# Side-chain substitutions in a minibinder against hemerythrin

The target was hemerythrin from Candidatus Accumulibacter, a member of a family of non-heme iron proteins. The site was a largely helical surface with acidic, basic and aromatic side chains, bordered by a loop.

Target sequence: MESNLTGLLPEALLIGVPEIDVQHEEIFRRIEALKAKSFGSGPPSLDEFDSLLDYLEWHFASEERLALQRGVDFADHARVHQENLQTLRKTLRAVRDGSREVHSFLRYIEYWFERHITEEDKPFGDSLRSCTS

Starting binder, 75 residues: GLSRSQRGKLRRNMNKAKYLIRAAKKKDLELHRRLIAFKEEAERAVRGAGSSAAIDRALSDVHETLVDFFFEIFS

Predicted structure:
């Protein structure tokens, strides 16, 4: 067990793979920054959401690289990544055209990512730690 | 029956539905009842589909509907 020194990532969401835990914390930090801006003088720019989705995609690529390096079966997890990125991009387009609200989209990203860590990344972390190279 | 991948997707959808049911209960009793009914209907529709392609279509439809419910609760 370790205490998260930044305070943004509760222990229950740590998967025990340092590179990935750091990236998870950065994603939550970016979500919190966007939330803080949305309480300011207006909603965050949609470019900032594009930047967050770019970071998520890079983060997913990091997980795939680790899986390949350790020989961990990643086919189903990769499919989950593709499906969720597609949903997030579709929803961002809906925000752009005004049919979805920015604050609701932020809430969706935060909810979805927390569930993704719990349901997919924690078992993945277990597989990485138990794998022989 | 459902493949391993399809079972995983159903599980993820049902977990999302459970979360939304709890969220709706605190906000809107009609929406809460709609979500409970939807969750039951969705599981039956997926498990009762007649082919692998029909199962995939049902799972996609359930996912899309749950996204819509999320935004209905939190908009």
């Amino acid at each position: 067990m370790e205490s998260n020194l930044t305070g943004l990532l509760p222990e229950a969401l740590l998967i025990g793979v340092p590179e990935i835990d750091v990236q998870h914390e950065e994603i939550f930090r970016r979500i919190e920054a966007l939330k803080a801006k949305s309480f300011g003088s207006g909603p965050p720019s949609l470019d900032e959401f594009d930047s967050l989705l770019d970071y998520l995609e890079w983060h997913f690529a990091s997980e795939e690289r680790l899986a390949l390096q350790r020989g961990v079966d990643f086919a189903d997890h990769a499919r989950v990544h593709q499906e969720n990125l597609q949903t997030l991009r579709k929803t961002l387009r809906a925000v752009r055209d005004g049919s979805r609200e920015v604050h609701s989209f932020l809430r969706y990203i935060e909810y979805w990512f927390e569930r993704h860590i719990t349901e997919e990344d924690k078992p993945f972390g277990d597989s990485l730690r138990s794998c022989t190279s | 029956g459902l493949s391993r991948s399809q079972r995983g997707k159903l599980r993820r959808n049902m977990n999302k539905a459970k979360y939304l049911i709890r969220a709706a209960k605190k906000k809107d009793l009609e929406l809460h009842r709609r979500l409970i009914a939807f969750k039951e209907e969705a599981e039956r529709a997926v498990r009762g589909a007649g082919s692998s392609a029909a199962i995939d279509r049902a799972l996609s439809d359930v996912h899309e509907t749950l996204v819509d419910f999320f935004f209905e609760i939190f908009s």

Structures and outcomes alike were computed, so predictions rather than assays decided each comparison. At the start, binder helix 1 ran past target Asp76, Glu83, Tyr111 and Glu120, while helix 3 faced target Thr87, Arg100 and Tyr108. Each mutant was built on, and compared with, the best design so far, called the incumbent.

## Tyrosine 19 to phenylalanine

Judged against the incumbent, tyrosine 19 to phenylalanine conferred essentially no change in predicted binding. Both rings packed against target Tyr111 from helix 1, suggesting that the hydroxyl added little to this contact. The starting design remained the incumbent.

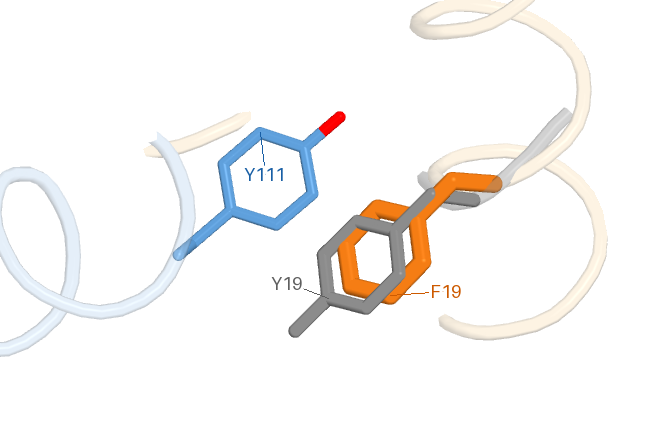
Tyrosine 19 to phenylalanine beside target Tyr111, with the old side chain gray, the new one orange and target residues blue. Each close-up shows one of several predicted models, with close polar atoms joined by dashes; the discussion ignores those that don't recur across predictions.

## Asparagine 15 to tyrosine, histidine 63 to leucine, phenylalanine 70 to threonine

Predicted binding under asparagine 15 to tyrosine, histidine 63 to leucine and phenylalanine 70 to threonine was severely impaired. Binder Asn15 in helix 1 had hydrogen-bonded to target Glu119. In helix 3, His63 had hydrogen-bonded to target Thr87, and Phe70 had rested against target Arg107, Tyr108 and Tyr111. The mutant could not be placed reliably on the target and was dropped, with no single substitution identifiable as the cause.

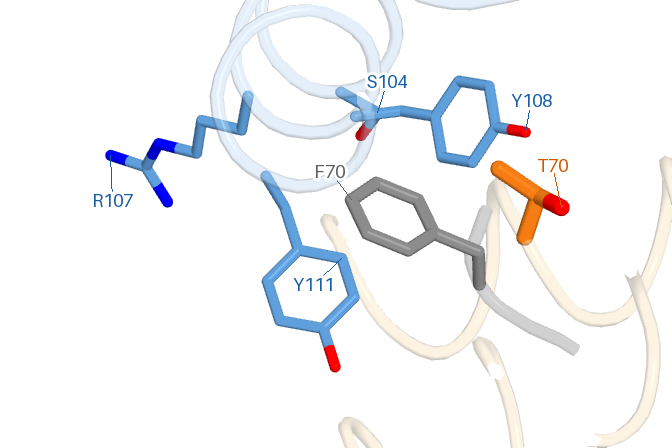
Phenylalanine 70 to threonine, with target Ser104, Arg107, Tyr108 and Tyr111.

## Arginine 4 to alanine

The prediction for arginine 4 to alanine was essentially unaltered binding. Near the start of helix 1, binder Arg4 had formed a salt bridge with target Asp76, whereas alanine made no lasting contact. That bridge appeared dispensable, but removing it brought no gain, so Arg4 stayed.

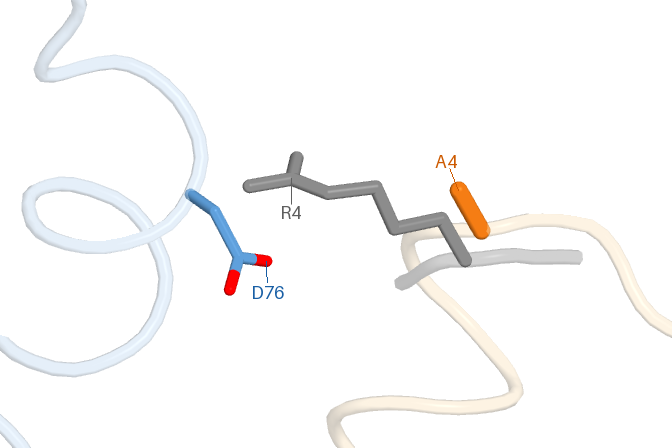
Arginine 4 to alanine near target Asp76.

## Lysine 16 to leucine, phenylalanine 70 to isoleucine, phenylalanine 71 to leucine

Predicted affinity after lysine 16 to leucine, phenylalanine 70 to isoleucine and phenylalanine 71 to leucine was greatly reduced. Binder Lys16 in helix 1 had leaned on target Tyr111, near Phe70. In helix 3, Phe71 had packed against target Thr91, Arg100, Ser104, Phe105 and Tyr108. Although every replacement was hydrophobic, no dependable bound arrangement emerged. The mutant was discarded, and the damage could not be apportioned among its substitutions.

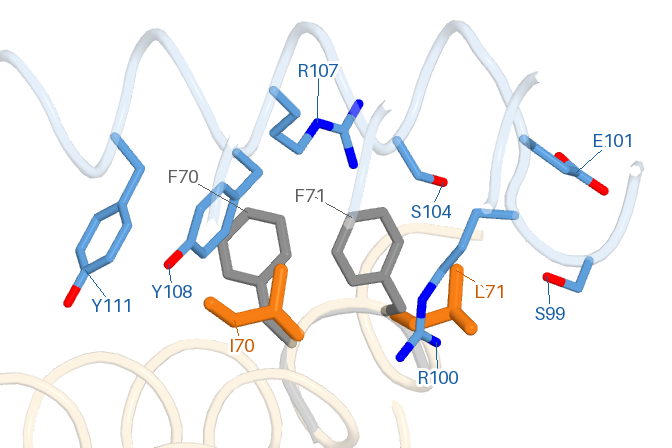
Phenylalanine 71 to leucine and phenylalanine 70 to isoleucine, laid onto the earlier design's pose near target Arg100, Ser104, Arg107, Tyr108 and Tyr111.

## Serine 5 to tyrosine, arginine 12 to glutamate, glutamate 64 to lysine

After serine 5 to tyrosine, arginine 12 to glutamate and glutamate 64 to lysine, the binder was predicted to hold the target more loosely than the incumbent did. In helix 1, Tyr5 exchanged serine's hydrogen bond to target Arg79 for packing on Asp76 and Arg79. Glu12 replaced a salt bridge to target Glu120 with a negative charge beside Glu119 and Glu120. In helix 3, Lys64 lost glutamate's bridge to target Lys90. Repulsion at position 12 was a plausible contributor, though it was not isolated. None was kept.

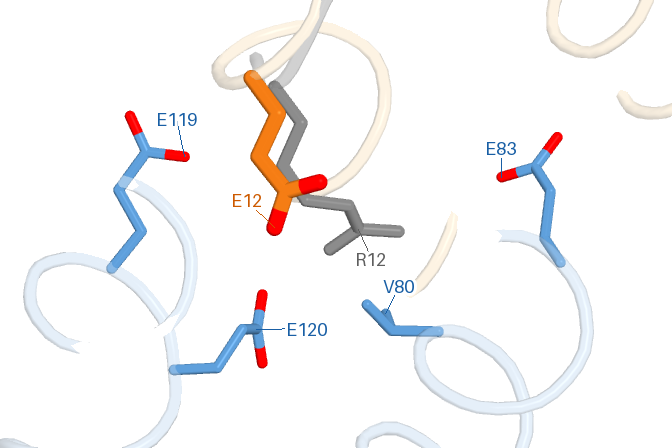
Arginine 12 to glutamate, with target Val80, Glu83, Glu119 and Glu120.

## Phenylalanine 70 to glutamate

In predicted binding, the phenylalanine 70 to glutamate mutant was severely impaired. The binder's ring had packed against target Arg107, Tyr108 and Tyr111, and with glutamate the complex had no trustworthy geometry. A carboxylate is costly to bury and was probably a poor match for the tyrosines, even with an arginine nearby. Phe70 was retained.

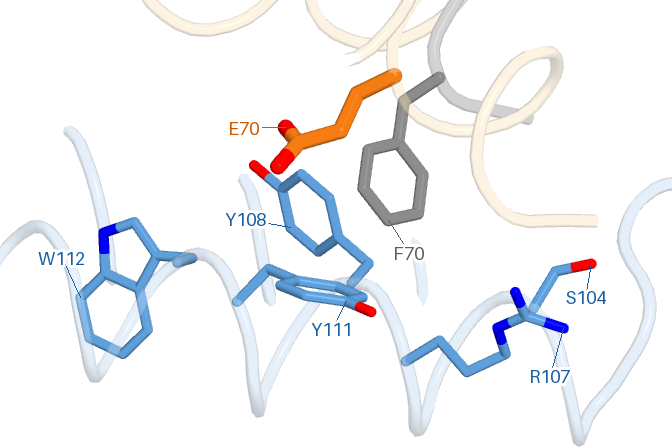
Phenylalanine 70 to glutamate, with target Arg107, Tyr108, Tyr111 and Trp112.

## Lysine 9 to asparagine

Judged against the incumbent, lysine 9 to asparagine conferred improved predicted binding. Binder Lys9 in helix 1 had formed a salt bridge with target Glu83. Asparagine had no steady partner, but binder Ser5 gained a hydrogen bond to target Asp76. The helix may have settled differently, although the contacts did not fully explain the gain. This mutant became the incumbent.

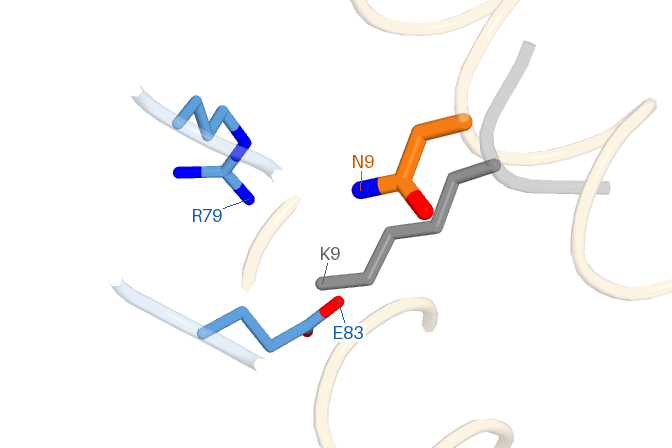
Lysine 9 to asparagine near target Arg79 and Glu83.

## Phenylalanine 71 to tyrosine

Predicted binding under phenylalanine 71 to tyrosine was impaired. The new ring still met target Arg100, Ser104, Phe105 and Tyr108, but lost Thr91. Added packing of binder Tyr19 on target Arg115, and of binder Val67 on target Tyr108, did not compensate. The hydroxyl may have been too bulky or too polar for this spot, and Phe71 stayed.

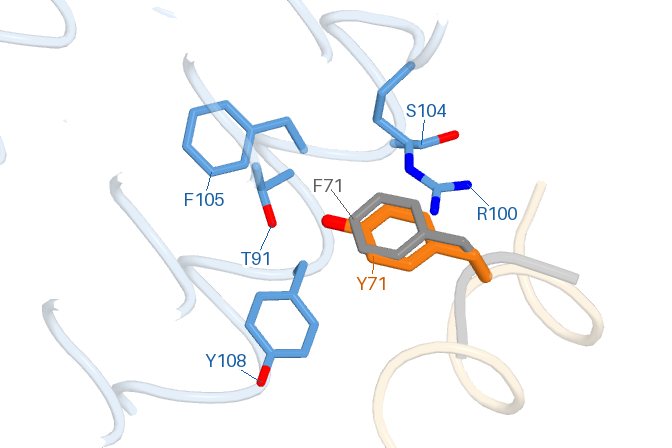
Phenylalanine 71 to tyrosine among target Thr91, Arg100, Ser104, Phe105 and Tyr108.

## Glycine 8 to arginine

The prediction for glycine 8 to arginine was improved binding. Glycine had offered no stable contact from helix 1, whereas arginine packed against target Asp76 and formed a salt bridge with it. A long, positive side chain evidently suited this acidic patch, and replacing glycine may also have steadied the helix. Arg8 joined Asn9 in the incumbent.

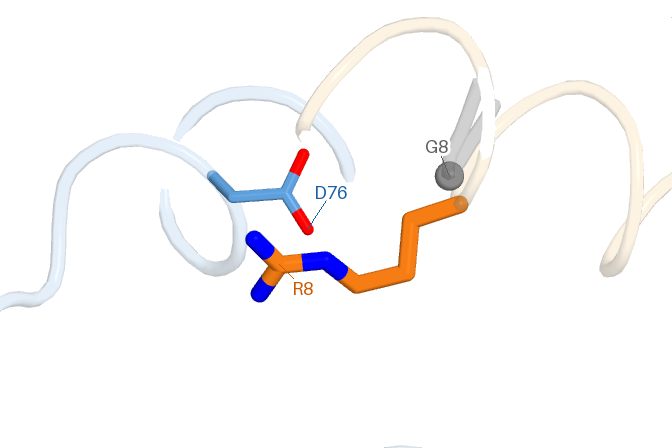
Glycine 8 to arginine beside target Asp76.

## Lysine 16 to methionine

Predicted affinity after lysine 16 to methionine was reduced. Binder Lys16 had only grazed target Tyr111 and Arg115, and methionine packed properly on Tyr111. Elsewhere, however, binder Arg12, His63 and Val67 lost their packing on target Val80, Glu83 and Thr87, respectively. The local gain seemed to come at the expense of the wider fit, so lysine was retained.

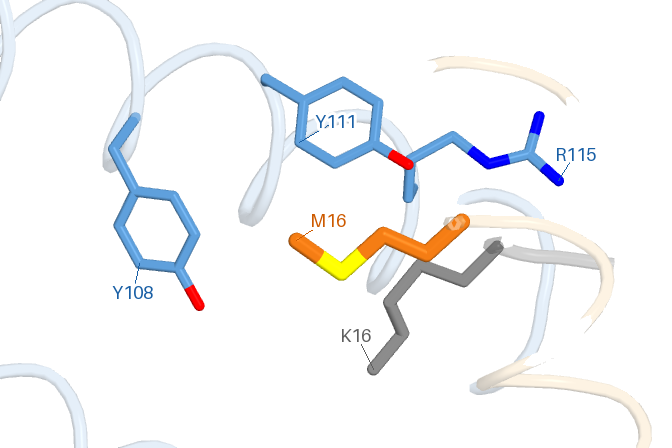
Lysine 16 to methionine, with target Tyr108, Tyr111 and Arg115.

## Phenylalanine 70 to arginine

After phenylalanine 70 to arginine, the binder was predicted to hold the target far more loosely than the incumbent did. Arginine reached target Tyr108 and Tyr111 but not Arg107. Binder Phe74 exchanged its packing on target Arg107 for a backbone hydrogen bond, and binder Glu64 gained a hydrogen bond to target Thr87. These polar additions apparently could not replace the ring's packing, and the mutant was dropped.

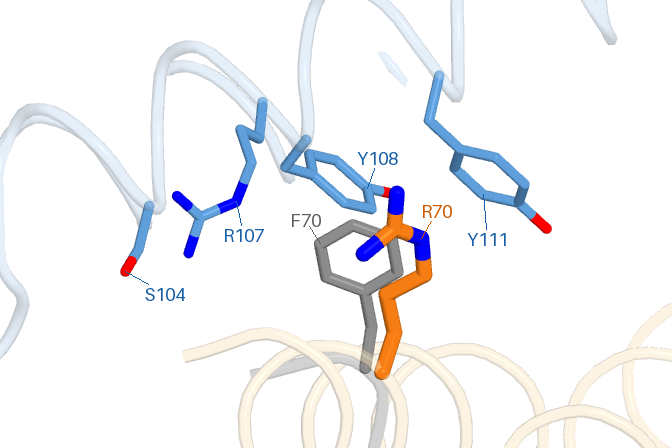
Phenylalanine 70 to arginine, with target Ser104, Arg107, Tyr108 and Tyr111.

## Phenylalanine 71 to tryptophan

In predicted binding, the phenylalanine 71 to tryptophan mutant was severely impaired. Tryptophan kept target Thr91, Arg100 and Ser104 but lost Phe105 and Tyr108. Taken with the tyrosine result, this suggested little room for anything larger than phenylalanine. The incumbent stood.

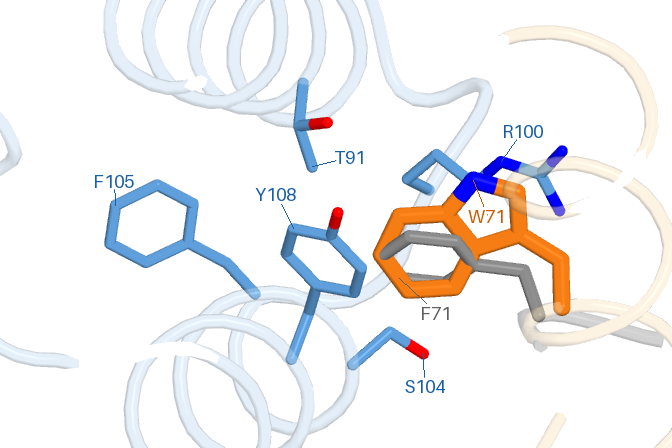
Phenylalanine 71 to tryptophan among target Thr91, Arg100, Ser104, Phe105 and Tyr108.

## Phenylalanine 70 to isoleucine

Judged against the incumbent, phenylalanine 70 to isoleucine conferred greatly diminished predicted binding. Isoleucine touched target Tyr108 and Tyr111 but missed Arg107, and binder Ser5 lost its hydrogen bond to target Asp76. Binder Tyr19 gained packing on target Arg115, and binder Phe74 gained contacts with target Arg107 and Tyr111, without rescuing the mutant. Hydrophobicity alone seemed insufficient: like glutamate and arginine, isoleucine lacked the broad aromatic face of Phe70, which was kept.

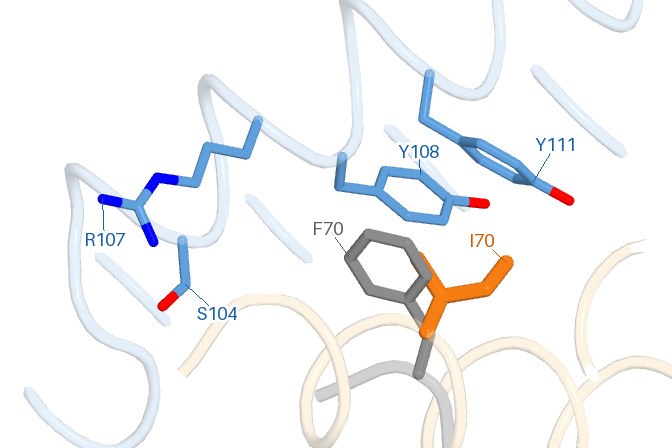
Phenylalanine 70 to isoleucine, with target Ser104, Arg107, Tyr108 and Tyr111.

## Valine 67 to asparagine, phenylalanine 71 to asparagine, phenylalanine 74 to valine

Predicted binding under valine 67 to asparagine, phenylalanine 71 to asparagine and phenylalanine 74 to valine was severely impaired. Along helix 3, Val67 had packed on target Thr87 and Tyr108, Phe71 on the patch around target Phe105, and Phe74 on target Arg107. The mutant's position on the target was left uncertain, and it was discarded. Stripping so much nonpolar surface probably mattered, though individual effects were unresolved.

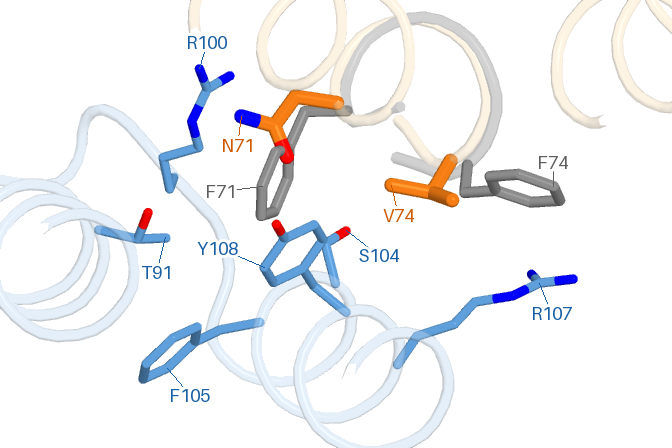
Phenylalanine 71 to asparagine and phenylalanine 74 to valine, laid onto the earlier design's pose near target Thr91, Arg100, Phe105, Arg107 and Tyr108.

## Serine 75 to threonine

The prediction for serine 75 to threonine was essentially unaltered binding. The binder's terminal serine had only brushed target Ser104. Threonine hydrogen-bonded to it and packed on target Glu101, but contacts from a potentially mobile chain end seemed to count for little. Ser75 stayed.

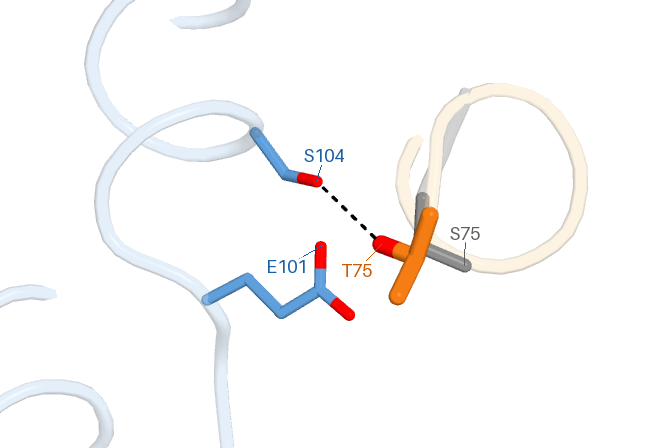
Serine 75 to threonine beside target Glu101 and Ser104.

## Glutamate 64 to aspartate, phenylalanine 71 to leucine, glutamate 72 to serine

Predicted affinity after glutamate 64 to aspartate, phenylalanine 71 to leucine and glutamate 72 to serine was improved. All lay in helix 3. Asp64 gave up a marginal contact with target Lys90, while Ser72 made a hydrogen bond to target Arg100 that glutamate had not. Leu71 kept target Thr91, Arg100 and Ser104 but lost Phe105 and Tyr108. Tryptophan had lost the same partners, so those contacts alone did not explain the outcomes; leucine's smaller size may have been easier to accommodate. No substitution could be credited separately, and all three entered the incumbent.

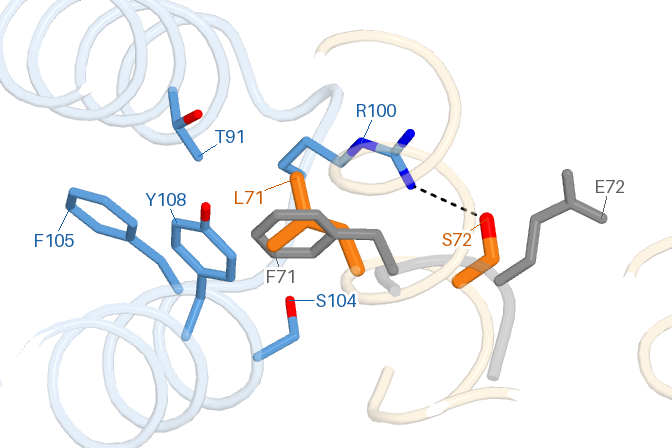
Phenylalanine 71 to leucine and glutamate 72 to serine, with target Thr91, Arg100, Ser104, Phe105 and Tyr108.

## Lysine 27 to serine

After lysine 27 to serine, the binder was predicted to hold the target about as tightly as the incumbent did. Binder Lys27 in helix 1 had placed a positive charge near target Arg107, and serine made no persistent contact. Any repulsion was presumably weak, perhaps screened by solvent. Lys27 remained.

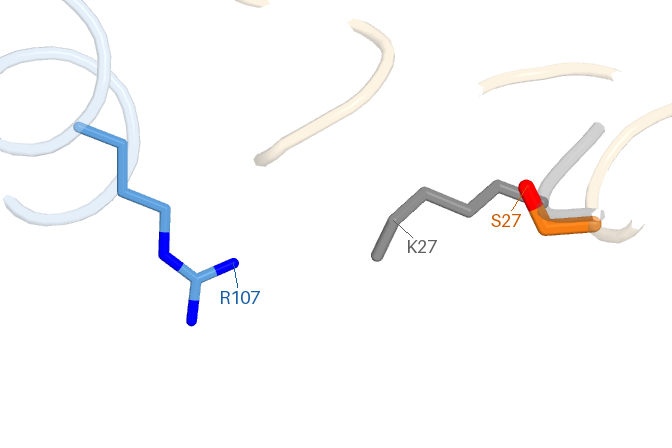
Lysine 27 to serine near target Arg107.

## Histidine 63 to glutamate

In predicted binding, the histidine 63 to glutamate mutant was impaired. Binder His63 had packed on target Glu83 and hydrogen-bonded to target Thr87. Glutamate kept the hydrogen bond but put a negative charge beside Glu83. That repulsion probably outweighed a new salt bridge between binder Asp64 and target Lys90, and histidine was retained.

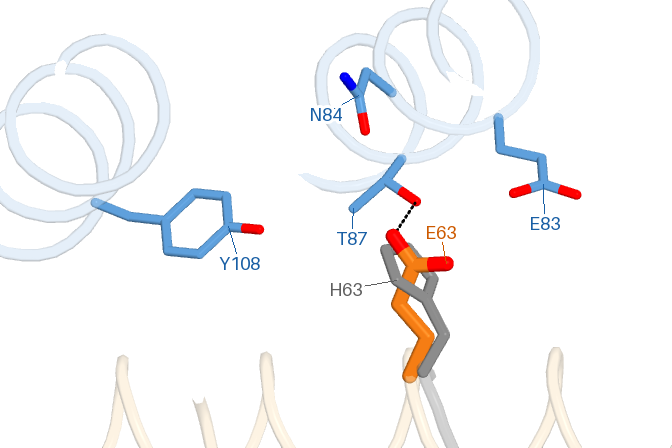
Histidine 63 to glutamate, with target Glu83, Asn84, Thr87 and Tyr108.

## The resulting design

The best design carried glycine 8 to arginine, lysine 9 to asparagine, glutamate 64 to aspartate, phenylalanine 71 to leucine and glutamate 72 to serine. It was predicted to bind far better than the starting design, with a confidently modelled interface.

Final binder: GLSRSQRRNLRRNMNKAKYLIRAAKKKDLELHRRLIAFKEEAERAVRGAGSSAAIDRALSDVHDTLVDFFLSIFS

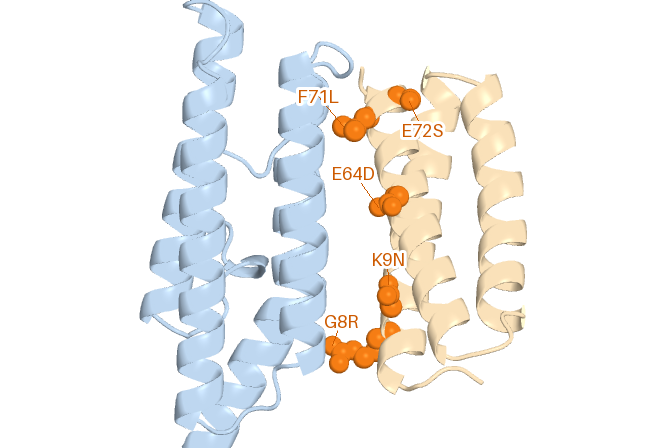
The whole final complex, with the target pale blue, the binder pale orange and side chains that differ from the start as orange spheres.

## What the target wanted from a binder

The predictions favored a nonpolar strip on helix 3, above all phenylalanine at binder position 70 against target Arg107, Tyr108 and Tyr111. Every replacement tried there fared far worse. Binder Val67 and Phe74 flanked it, though neither was tested alone. Position 71 suited a hydrophobic side chain no larger than phenylalanine, with leucine accepted alongside Asp64 and Ser72. Binder Asp68 and Ser72 supplied polar partners for target Arg100.

On helix 1, the predictions favored arginines at positions 8 and 12, both finally bridging target Asp76 and Glu120, with Ser5 hydrogen-bonding to Asp76 and Arg79. Asparagine was preferred to lysine at 9. Lysine was preferred to methionine at 16, where it ultimately hydrogen-bonded to target Tyr108 and packed on Tyr111. Either ring tried at 19 served, and positions 4, 27 and 75 tolerated their substitutions.

The changes to avoid were losing the ring at 70, enlarging the one at 71, and placing negative charge beside target glutamates, at position 63, where histidine was preferred, and probably at 12.